Student: The target is the CutA-like periplasmic cation tolerance protein from Fokinia: MISIIYTTFQTTHDAKEIAMKILHEKLAFCVNLIPGAQSFYLSEGKMQNIEEVVLLIKTVEKCEDNLMKFISVHHPYDIPFIAKIASIPKDKCNDLYVNWLQTSEQHNFS

The starting antibody Fv is: VH: QVQLVQSGAEVKKPGSSVKVSCKASGGWSPGDPITISWVRQAPGQGLEWMGGIFVPLGTANYAQKFQGRVTITADESTSTAYMELSSLRSEDTAVYYCARDQPSGFMDVWGQGTTVTVSS VL: DIQMTQSPSSVSTSVGDRVTITCRASQDTYDALAWYQQKPGKAPKLLIYDADKLQSGVPSRFSGSGSGTDFTLTISTLQPEDFATYYCQQYYNKRYTFGGGTKVDIK

Predicted complex (target, then binder):
């Protein structure tokens, strides 16, 4: 099973830092940074709008708990949203990527 | 096998600045998520974290107490981090350590320390 | 910032004794806690990380325990070289803080 974890950061610098640390700690295979997200929410009845960077983190089920803890420890928000948003069977992913992931798991995660 | 070697002791006047260097022997691997922290210790006192820098991105983070007086930089080409403390006072007399943080944030390698004395 | 309260501030003890040092955080650290040993004139040395993990090369008489806000460093059988000052440090949220230290002296 391939897992996708979602979280957001206020700055690209914070997002890049956590992404590099996640990969170094071998908690994920790939981290996508998507800048320019517009986040809208109500605070005390008032509409708020901020710009964020979205992180999509591709990992495996066995790394999920350690990855979620690592993100929580390093996240600069008081109340960050950190969630698994997808669980993808290998037969629902293209063979070249699955093969790369297995090779990377053996080489980089061993 | 990384060693952190700091610049030598300094004697400074109140109101001046000091810049301490911290060189990683053997250098830094490009793209490694190296963080260098700065920690000080006044005579007879405990350890006090001042701030740190994430070297690959040059992104510094500072303790609230030092915000505005401390500047932490790194030169990846020379594998050297710097800490500059401005507007020195006598209570800034301390040993200043650099340390390498693990990505989680604990400090596994420490420099030998640099004594900074601020006196009239 | 998370305040770290370390106790006792000092302890007088003998070789062979069991020594226990405590550290309390003002809020949850998610077990992002380290223990350091410092001898006079020397840089600190890492002993324990992630609350209970022993750093490589550190003798097994040192152990860490606790979770959340309350943590303990234990020296099971004190050796002559263990007379030093011990510090805890939290590393949650990139704004690190140290405890005030515990000096372990010969009785």
């Amino acid at each position: 099973m391939i897992s996708i974890i979602y979280t957001t950061f206020q700055t690209t610098h914070d997002a890049k830092e956590i992404a590099m640390k996640i990969l170094h700690e071998k908690l994920a295979f790939c981290v996508n940074l998507i800048p320019g997200a517009q986040s809208f929410y109500l605070s005390e009845g008032k509409m708020q709008n901020i710009e964020e960077v979205v992180l999509l983190i591709k990992t495996v089920e066995k790394c999920e708990d350690n990855l979620m803890k690592f993100i929580s420890v390093h996240h600069p928000y008081d109340i960050p949203f950190i969630a698994k948003i997808a669980s993808i069977p290998k037969d629902k992913c293209n063979d070249l990527y699955v093969n790369w992931l297995q090779t990377s798991e053996q080489h980089n995660f061993s | 096998q990384v060693q952190l070697v700091q610049s030598g002791a300094e004697v400074k006047k109140p109101g001046s600045s000091v810049k301490v260097s911290c060189k990683a022997s053997g250098g830094w691997s490009p793209g490694d998520p190296i963080t260098i922290s700065w920690v000080r210790q006044a005579p007879g006192q405990g350890l006090e974290w001042m701030g740190g820098i994430f070297v690959p991105l040059g992104t510094a983070n500072y303790a609230q107490k030092f915000q505005g007086r401390v500047t932490i930089t790194a030169d990846e080409s020379t594998s050297t981090a710097y800490m500059e403390l401005s507007s020195l006072r006598s209570e800034d007399t301390a040993v200043y350590y650099c340390a390498r943080d693990q990505p989680s944030g604990f400090m596994d390698v420490w420099g030998q320390g640099t004594t900074v004395t601020v006196s009239s | 910032d998370i305040q770290m309260t370390q106790s006792p501030s000092s302890v007088s003890t003998s070789v062979g004794d069991r020594v226990t040092i405590t550290c309390r955080a003002s809020q949850d650290t998610y077990d992002a806690l380290a223990w350091y040993q410092q001898k006079p004139g020397k840089a600190p040395k890492l002993l324990i990380y992630d609350a209970d993990k022993l750093q490589s090369g550190v003798p097994s008489r040192f152990s860490g325990s606790g979770s959340g806000t309350d943590f303990t460093l234990t020296i099971s059988t004190l050796q002559p070289e263990d007379f030093a000052t011990y510090y805890c440090q939290q590393y949650y949220n990139k704004r690190y803080t140290f405890g005030g230290g515990t000096k372990v002296d010969i009785k």

Tutor: Every structure and binding outcome here is a prediction from a modeled complex, not a measurement.

Student: Numbering sequentially along the heavy (H:) and light (L:) chains, how does tryptophan in place of L:Asp31 compare with the start?

Tutor: It is predicted to bind worse, so the start remains the baseline. This CDR-L1 aspartate grazes the target's Lys69, and with tryptophan the model finds no reliable pose. A small acid may suit that positive neighbor better than a bulky ring.

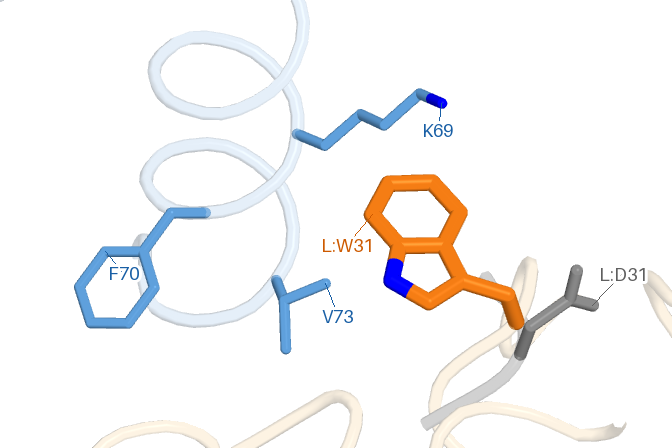
Tryptophan in place of L:Asp31 near Lys69, Phe70 and Val73, with the old side chain gray, the new orange and target residues blue. In every panel, a dashed line is a polar contact in that particular model; the discussion ignores those that don't recur across predictions.

Student: Assume isoleucine in place of L:Tyr92 and lysine in place of L:Asn93. Does predicted binding drop?

Tutor: No, it is predicted to rise, and this candidate becomes the baseline. In CDR-L3, isoleucine rests against the target's Val73 as tyrosine does. Lysine keeps the backbone-to-backbone hydrogen bond with Val73 and adds a hydrogen bond to the backbone of the target's Tyr77. That extra link may help, but neither mutation is tested alone.

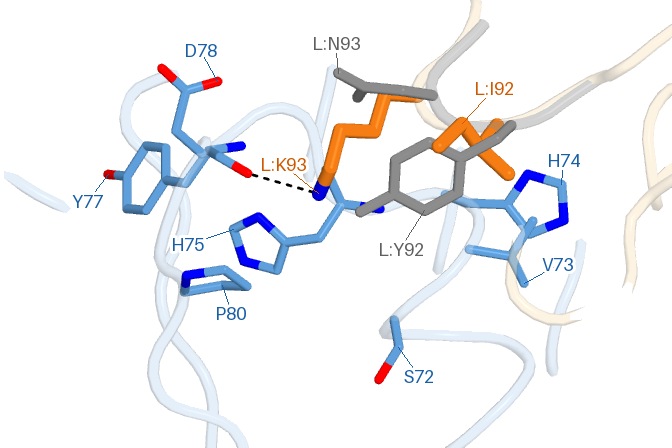
Isoleucine in place of L:Tyr92 and lysine in place of L:Asn93, with target residues including Val73 and Tyr77.

Student: Are phenylalanine in place of H:Leu57 and tryptophan in place of L:Tyr30 likely to hurt?

Tutor: Yes, they likely do. In CDR-H2, phenylalanine meets the same target residues as leucine: Lys16, Glu17 and Met20. In CDR-L1, tryptophan extends tyrosine's contact with the target's Val73 to Lys69 and Ser72. Nothing is lost, so the contacts don't explain the decline.

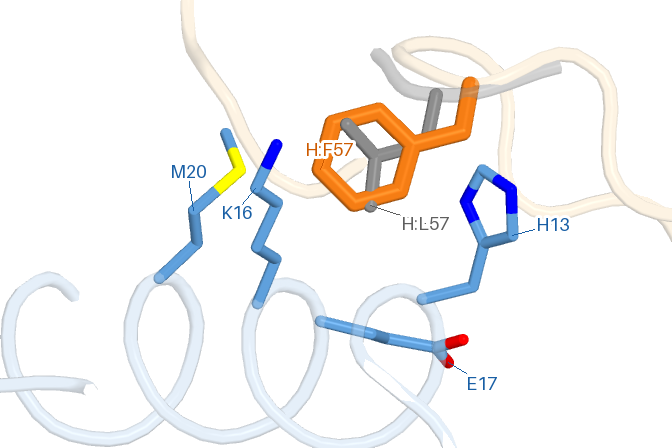
Phenylalanine in place of H:Leu57, beside the target's His13, Lys16, Glu17 and Met20.

Student: How does arginine in place of H:Ser104 compare with the baseline?

Tutor: Predicted binding is comparable, so serine stays. This CDR-H3 serine only brushes the target's Phe70 and His74, whereas arginine lies against Phe70 and forms a salt bridge with Glu25. H:Pro33 also picks up the target's Met20. The charges match, yet bring no clear gain here.

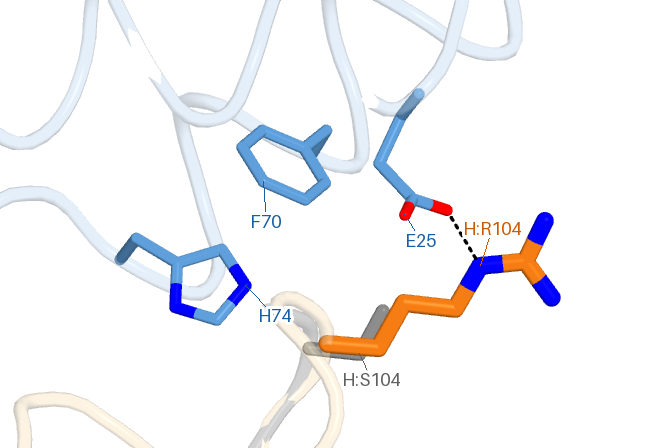
Arginine in place of H:Ser104, with the target's Glu25, Phe70 and His74.

Student: Assume tryptophan in place of H:Phe54 and phenylalanine in place of L:Tyr30. Does binding fall?

Tutor: Yes, it is predicted to fall sharply, with no dependable pose. In the baseline, H:Phe54 of CDR-H2 lies across Glu17, Met20 and Lys21 on a target helix, and L:Tyr30 touches Val73. Tryptophan may be too large, though the lost tyrosine hydroxyl could also matter.

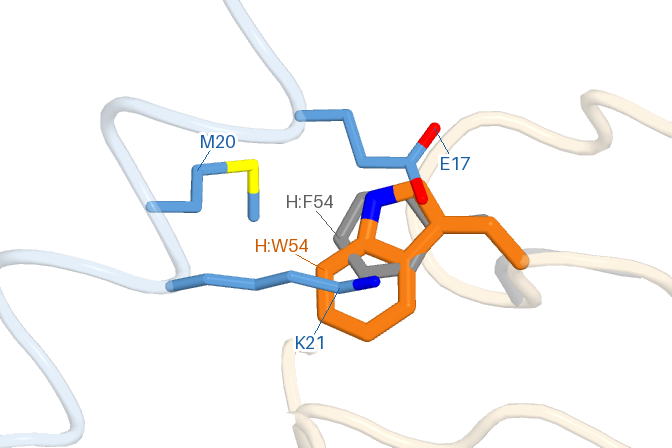
Tryptophan in place of H:Phe54, by the target's Glu17, Met20 and Lys21.

Student: Would aspartate in place of H:Gly31 and proline in place of L:Tyr91 harm the interaction?

Tutor: No, they should help, and both enter the baseline. The CDR-H1 glycine skims the target's Met20, while aspartate has no lasting contact. Proline in CDR-L3, like tyrosine, hardly reaches the target's Val73. Elsewhere, H:Pro103 gains contact with the target's His24. Both mutations restrict backbone freedom, so the benefit may come indirectly from loop shape.

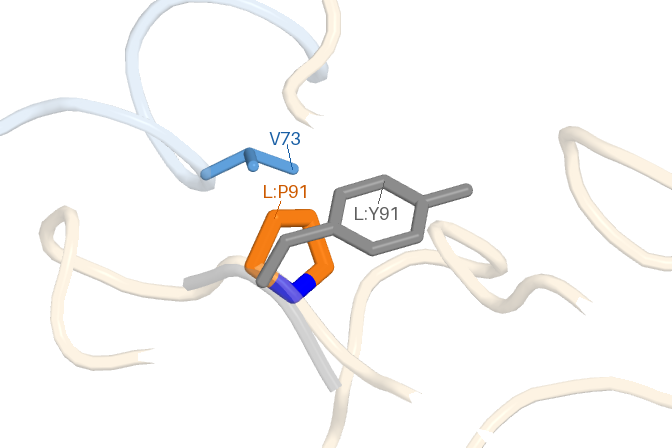
Proline in place of L:Tyr91, near the target's Val73.

Student: With histidine in place of H:Pro30 and tyrosine in place of H:Pro33, how does the candidate compare?

Tutor: Its predicted binding is weaker than the baseline's. Neither residue at H:30 holds a contact. Tyrosine keeps proline's contact with the target's His24 and adds Met20, while H:Leu57 trades the target's His13 for Met20. Removing two prolines may loosen CDR-H1.

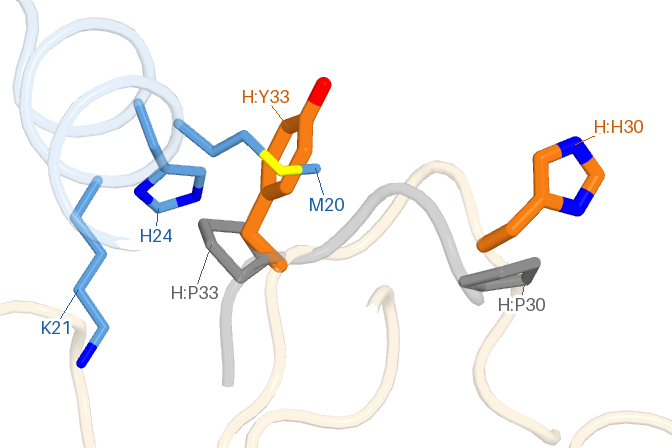
Histidine in place of H:Pro30 and tyrosine in place of H:Pro33, with the target's Met20, Lys21 and His24.

Student: Assume glutamine in place of H:Thr59. Is a drop predicted?

Tutor: No, binding is predicted to stay level, and threonine remains. Both polar side chains lean on the target's His13 from CDR-H2, so the extra length seems to offer nothing.

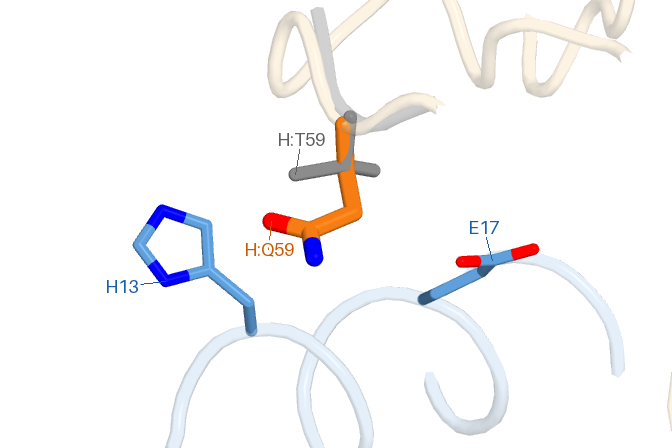
Glutamine in place of H:Thr59, near the target's His13 and Glu17.

Student: Are glycine in place of H:Phe54 and glycine in place of L:Tyr30 likely to hurt?

Tutor: Yes, likely a great deal, and the model cannot settle on a pose. One ring covers the target's Glu17, Met20 and Lys21, the other Ser72 and Val73. Glycine presumably leaves both patches bare, though their shares of the loss can't be separated.

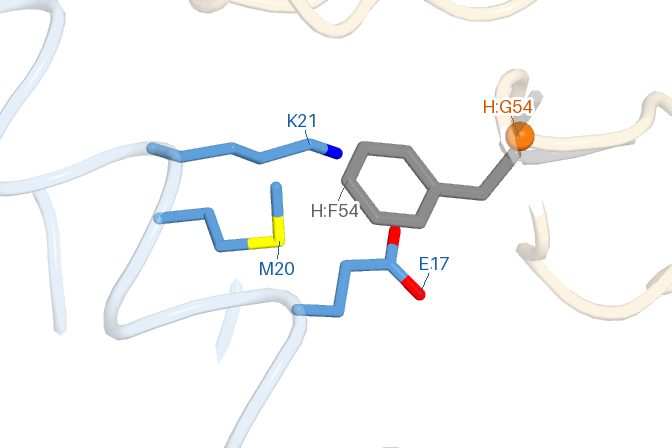
Glycine in place of H:Phe54, overlaid on the baseline pose with the target's Glu17, Met20 and Lys21.

Student: How do asparagine in place of H:Phe54 and tyrosine in place of H:Leu57 fare against the baseline?

Tutor: Predicted binding is far worse, with no trustworthy pose. The original pair spans the target's helix from His13 to Lys21. Small, polar asparagine probably covers Met20 poorly, and tyrosine may crowd the leucine's site.

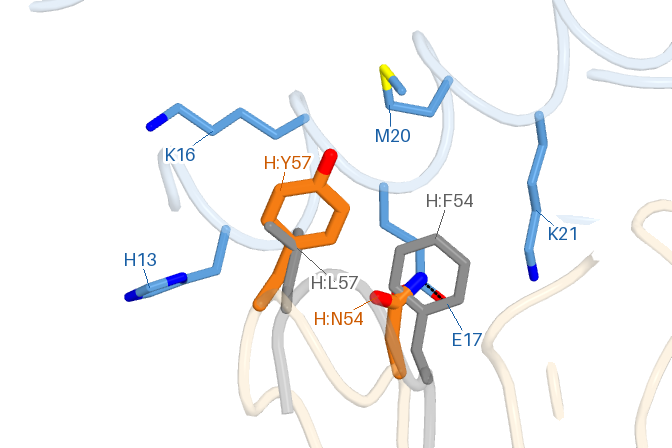
Asparagine in place of H:Phe54 and tyrosine in place of H:Leu57, with the target's His13, Lys16, Glu17, Met20 and Lys21.

Student: Assume isoleucine in place of H:Leu57. Does binding weaken?

Tutor: No, it is predicted to hold about even, so leucine stays. Isoleucine keeps the target's His13 and Lys16 but lets go of Glu17, while L:Tyr30 gains the target's Lys69. A similarly sized aliphatic side chain appears acceptable.

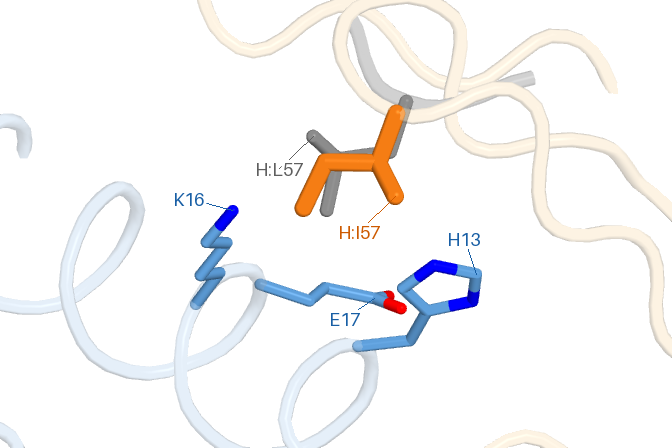
Isoleucine in place of H:Leu57, beside the target's His13, Lys16 and Glu17.

Student: Would methionine in place of H:Pro30 and phenylalanine in place of L:Ile92 do harm?

Tutor: No, the interaction probably stays the same, and neither is kept. Methionine just reaches the target's Met20, where proline has no stable contact. Phenylalanine takes over isoleucine's contact with Val73, and L:Lys93 adds a hydrogen bond to the target's His75 backbone. L:92 seems to accept different hydrophobic shapes.

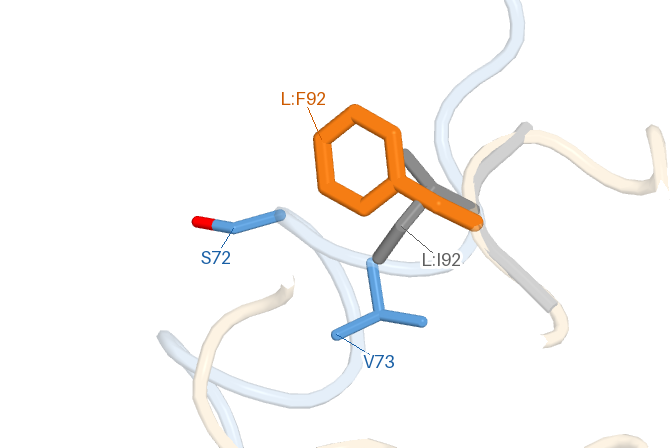
Phenylalanine in place of L:Ile92, with the target's Ser72 and Val73.

Student: With tyrosine in place of H:Phe54 and phenylalanine in place of H:Leu57, how does binding compare?

Tutor: It is predicted to be much worse, and the pose becomes uncertain. The baseline residues cover the target's His13, Lys16, Glu17, Met20 and Lys21. The earlier candidate with H:Phe57 retains a pose, so suspicion falls on tyrosine's hydroxyl, although the partner mutation and baseline differ.

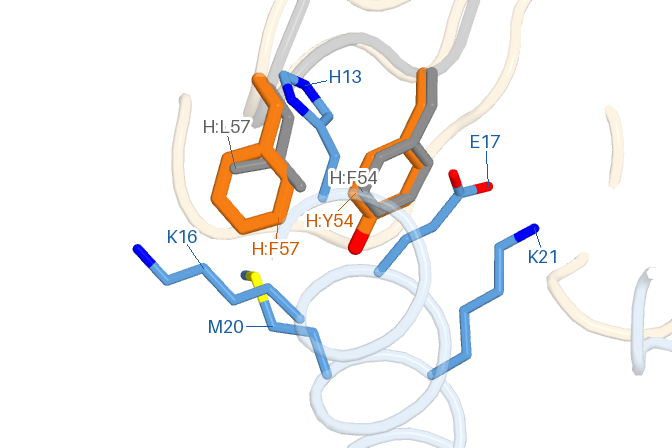
Tyrosine in place of H:Phe54 and phenylalanine in place of H:Leu57, with the target's His13, Lys16, Glu17, Met20 and Lys21.

Student: Assume serine in place of H:Pro33 and tyrosine in place of H:Pro103. Does binding decline?

Tutor: Yes, it is predicted to decline steeply. Serine still meets the target's His24, but tyrosine in CDR-H3 keeps none of proline's contacts with Lys21, His24 and Glu25. H:Leu57 loses the target's His13, and L:Lys94 stops resting on Glu17 while gaining a salt bridge with Asp14. Losing the compact proline at H:103 is a plausible cause, though not isolated.

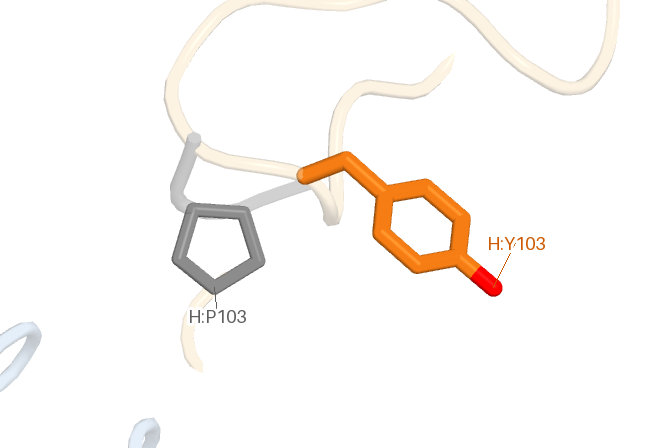
Tyrosine in place of H:Pro103, with the old binder overlaid on the new pose and no target residue near enough to draw.

Student: Is serine in place of H:Phe54 likely to hurt?

Tutor: Yes, likely severely, leaving no convincing pose. This mutation stands alone, so the loss belongs to H:54. Serine presumably cannot replace the ring's cover over the target's Met20 and the carbon stretches of Glu17 and Lys21.

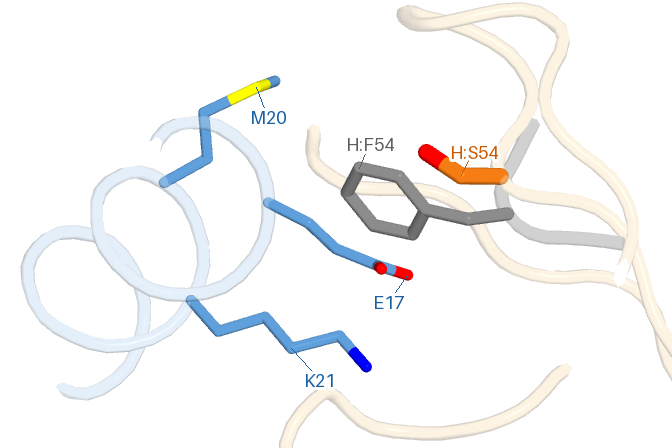
Serine in place of H:Phe54, by the target's Glu17, Met20 and Lys21.

Student: On the current baseline, how does arginine in place of H:Ser104 compare?

Tutor: It is predicted to bind better and is kept. Where serine skims the target's Phe70 and His74, arginine presses against Phe70 and Glu25 and forms a salt bridge with the latter. L:Lys94 loses its close packing with the target's Glu17. The same mutation is neutral before H:Asp31 and L:Pro91 arrive, so its value may depend on the surrounding loops, though the contacts don't show how.

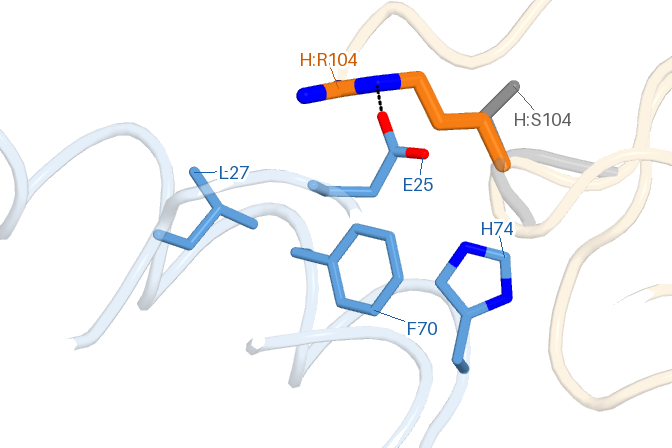
Arginine in place of H:Ser104, with the target's Glu25, Leu27, Phe70 and His74.

Student: Which design is best overall?

Tutor: That last candidate, carrying H:Asp31, H:Arg104, L:Pro91, L:Ile92 and L:Lys93. It has a confident modeled interface and far better predicted binding than the start: VH: QVQLVQSGAEVKKPGSSVKVSCKASGGWSPDDPITISWVRQAPGQGLEWMGGIFVPLGTANYAQKFQGRVTITADESTSTAYMELSSLRSEDTAVYYCARDQPRGFMDVWGQGTTVTVSS VL: DIQMTQSPSSVSTSVGDRVTITCRASQDTYDALAWYQQKPGKAPKLLIYDADKLQSGVPSRFSGSGSGTDFTLTISTLQPEDFATYYCQQPIKKRYTFGGGTKVDIK

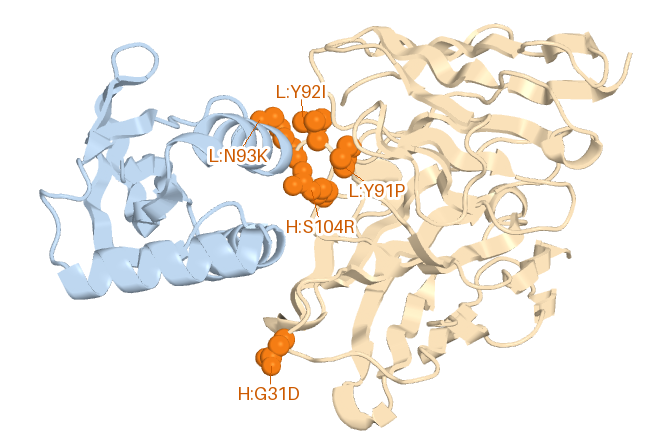
The final complex, with the target pale blue, the binder pale orange and side chains that differ from the start as orange spheres.

Student: What does this target want from a binder?

Tutor: Along the target's helix from His13 to Glu25, the predictions favor phenylalanine at H:54, a medium aliphatic residue at H:57, and compact prolines at H:33 and H:103. H:Pro56 and H:Thr59 complete that cover.

Around the target's Val73, they favor L:Tyr30, a hydrophobic residue at L:92, and L:Lys93 bonding to the target's backbone. Complementary charges round out the final model: H:Arg104 with the target's Glu25, L:Lys94 with Glu17, and L:Asp31 with Lys69.

They argue against replacing H:Phe54, since every candidate that does so fares far worse, even with a similar ring. They also disfavor tryptophan at L:31 and, less certainly because those mutations come in pairs, aromatic bulk at H:33, H:57 or H:103.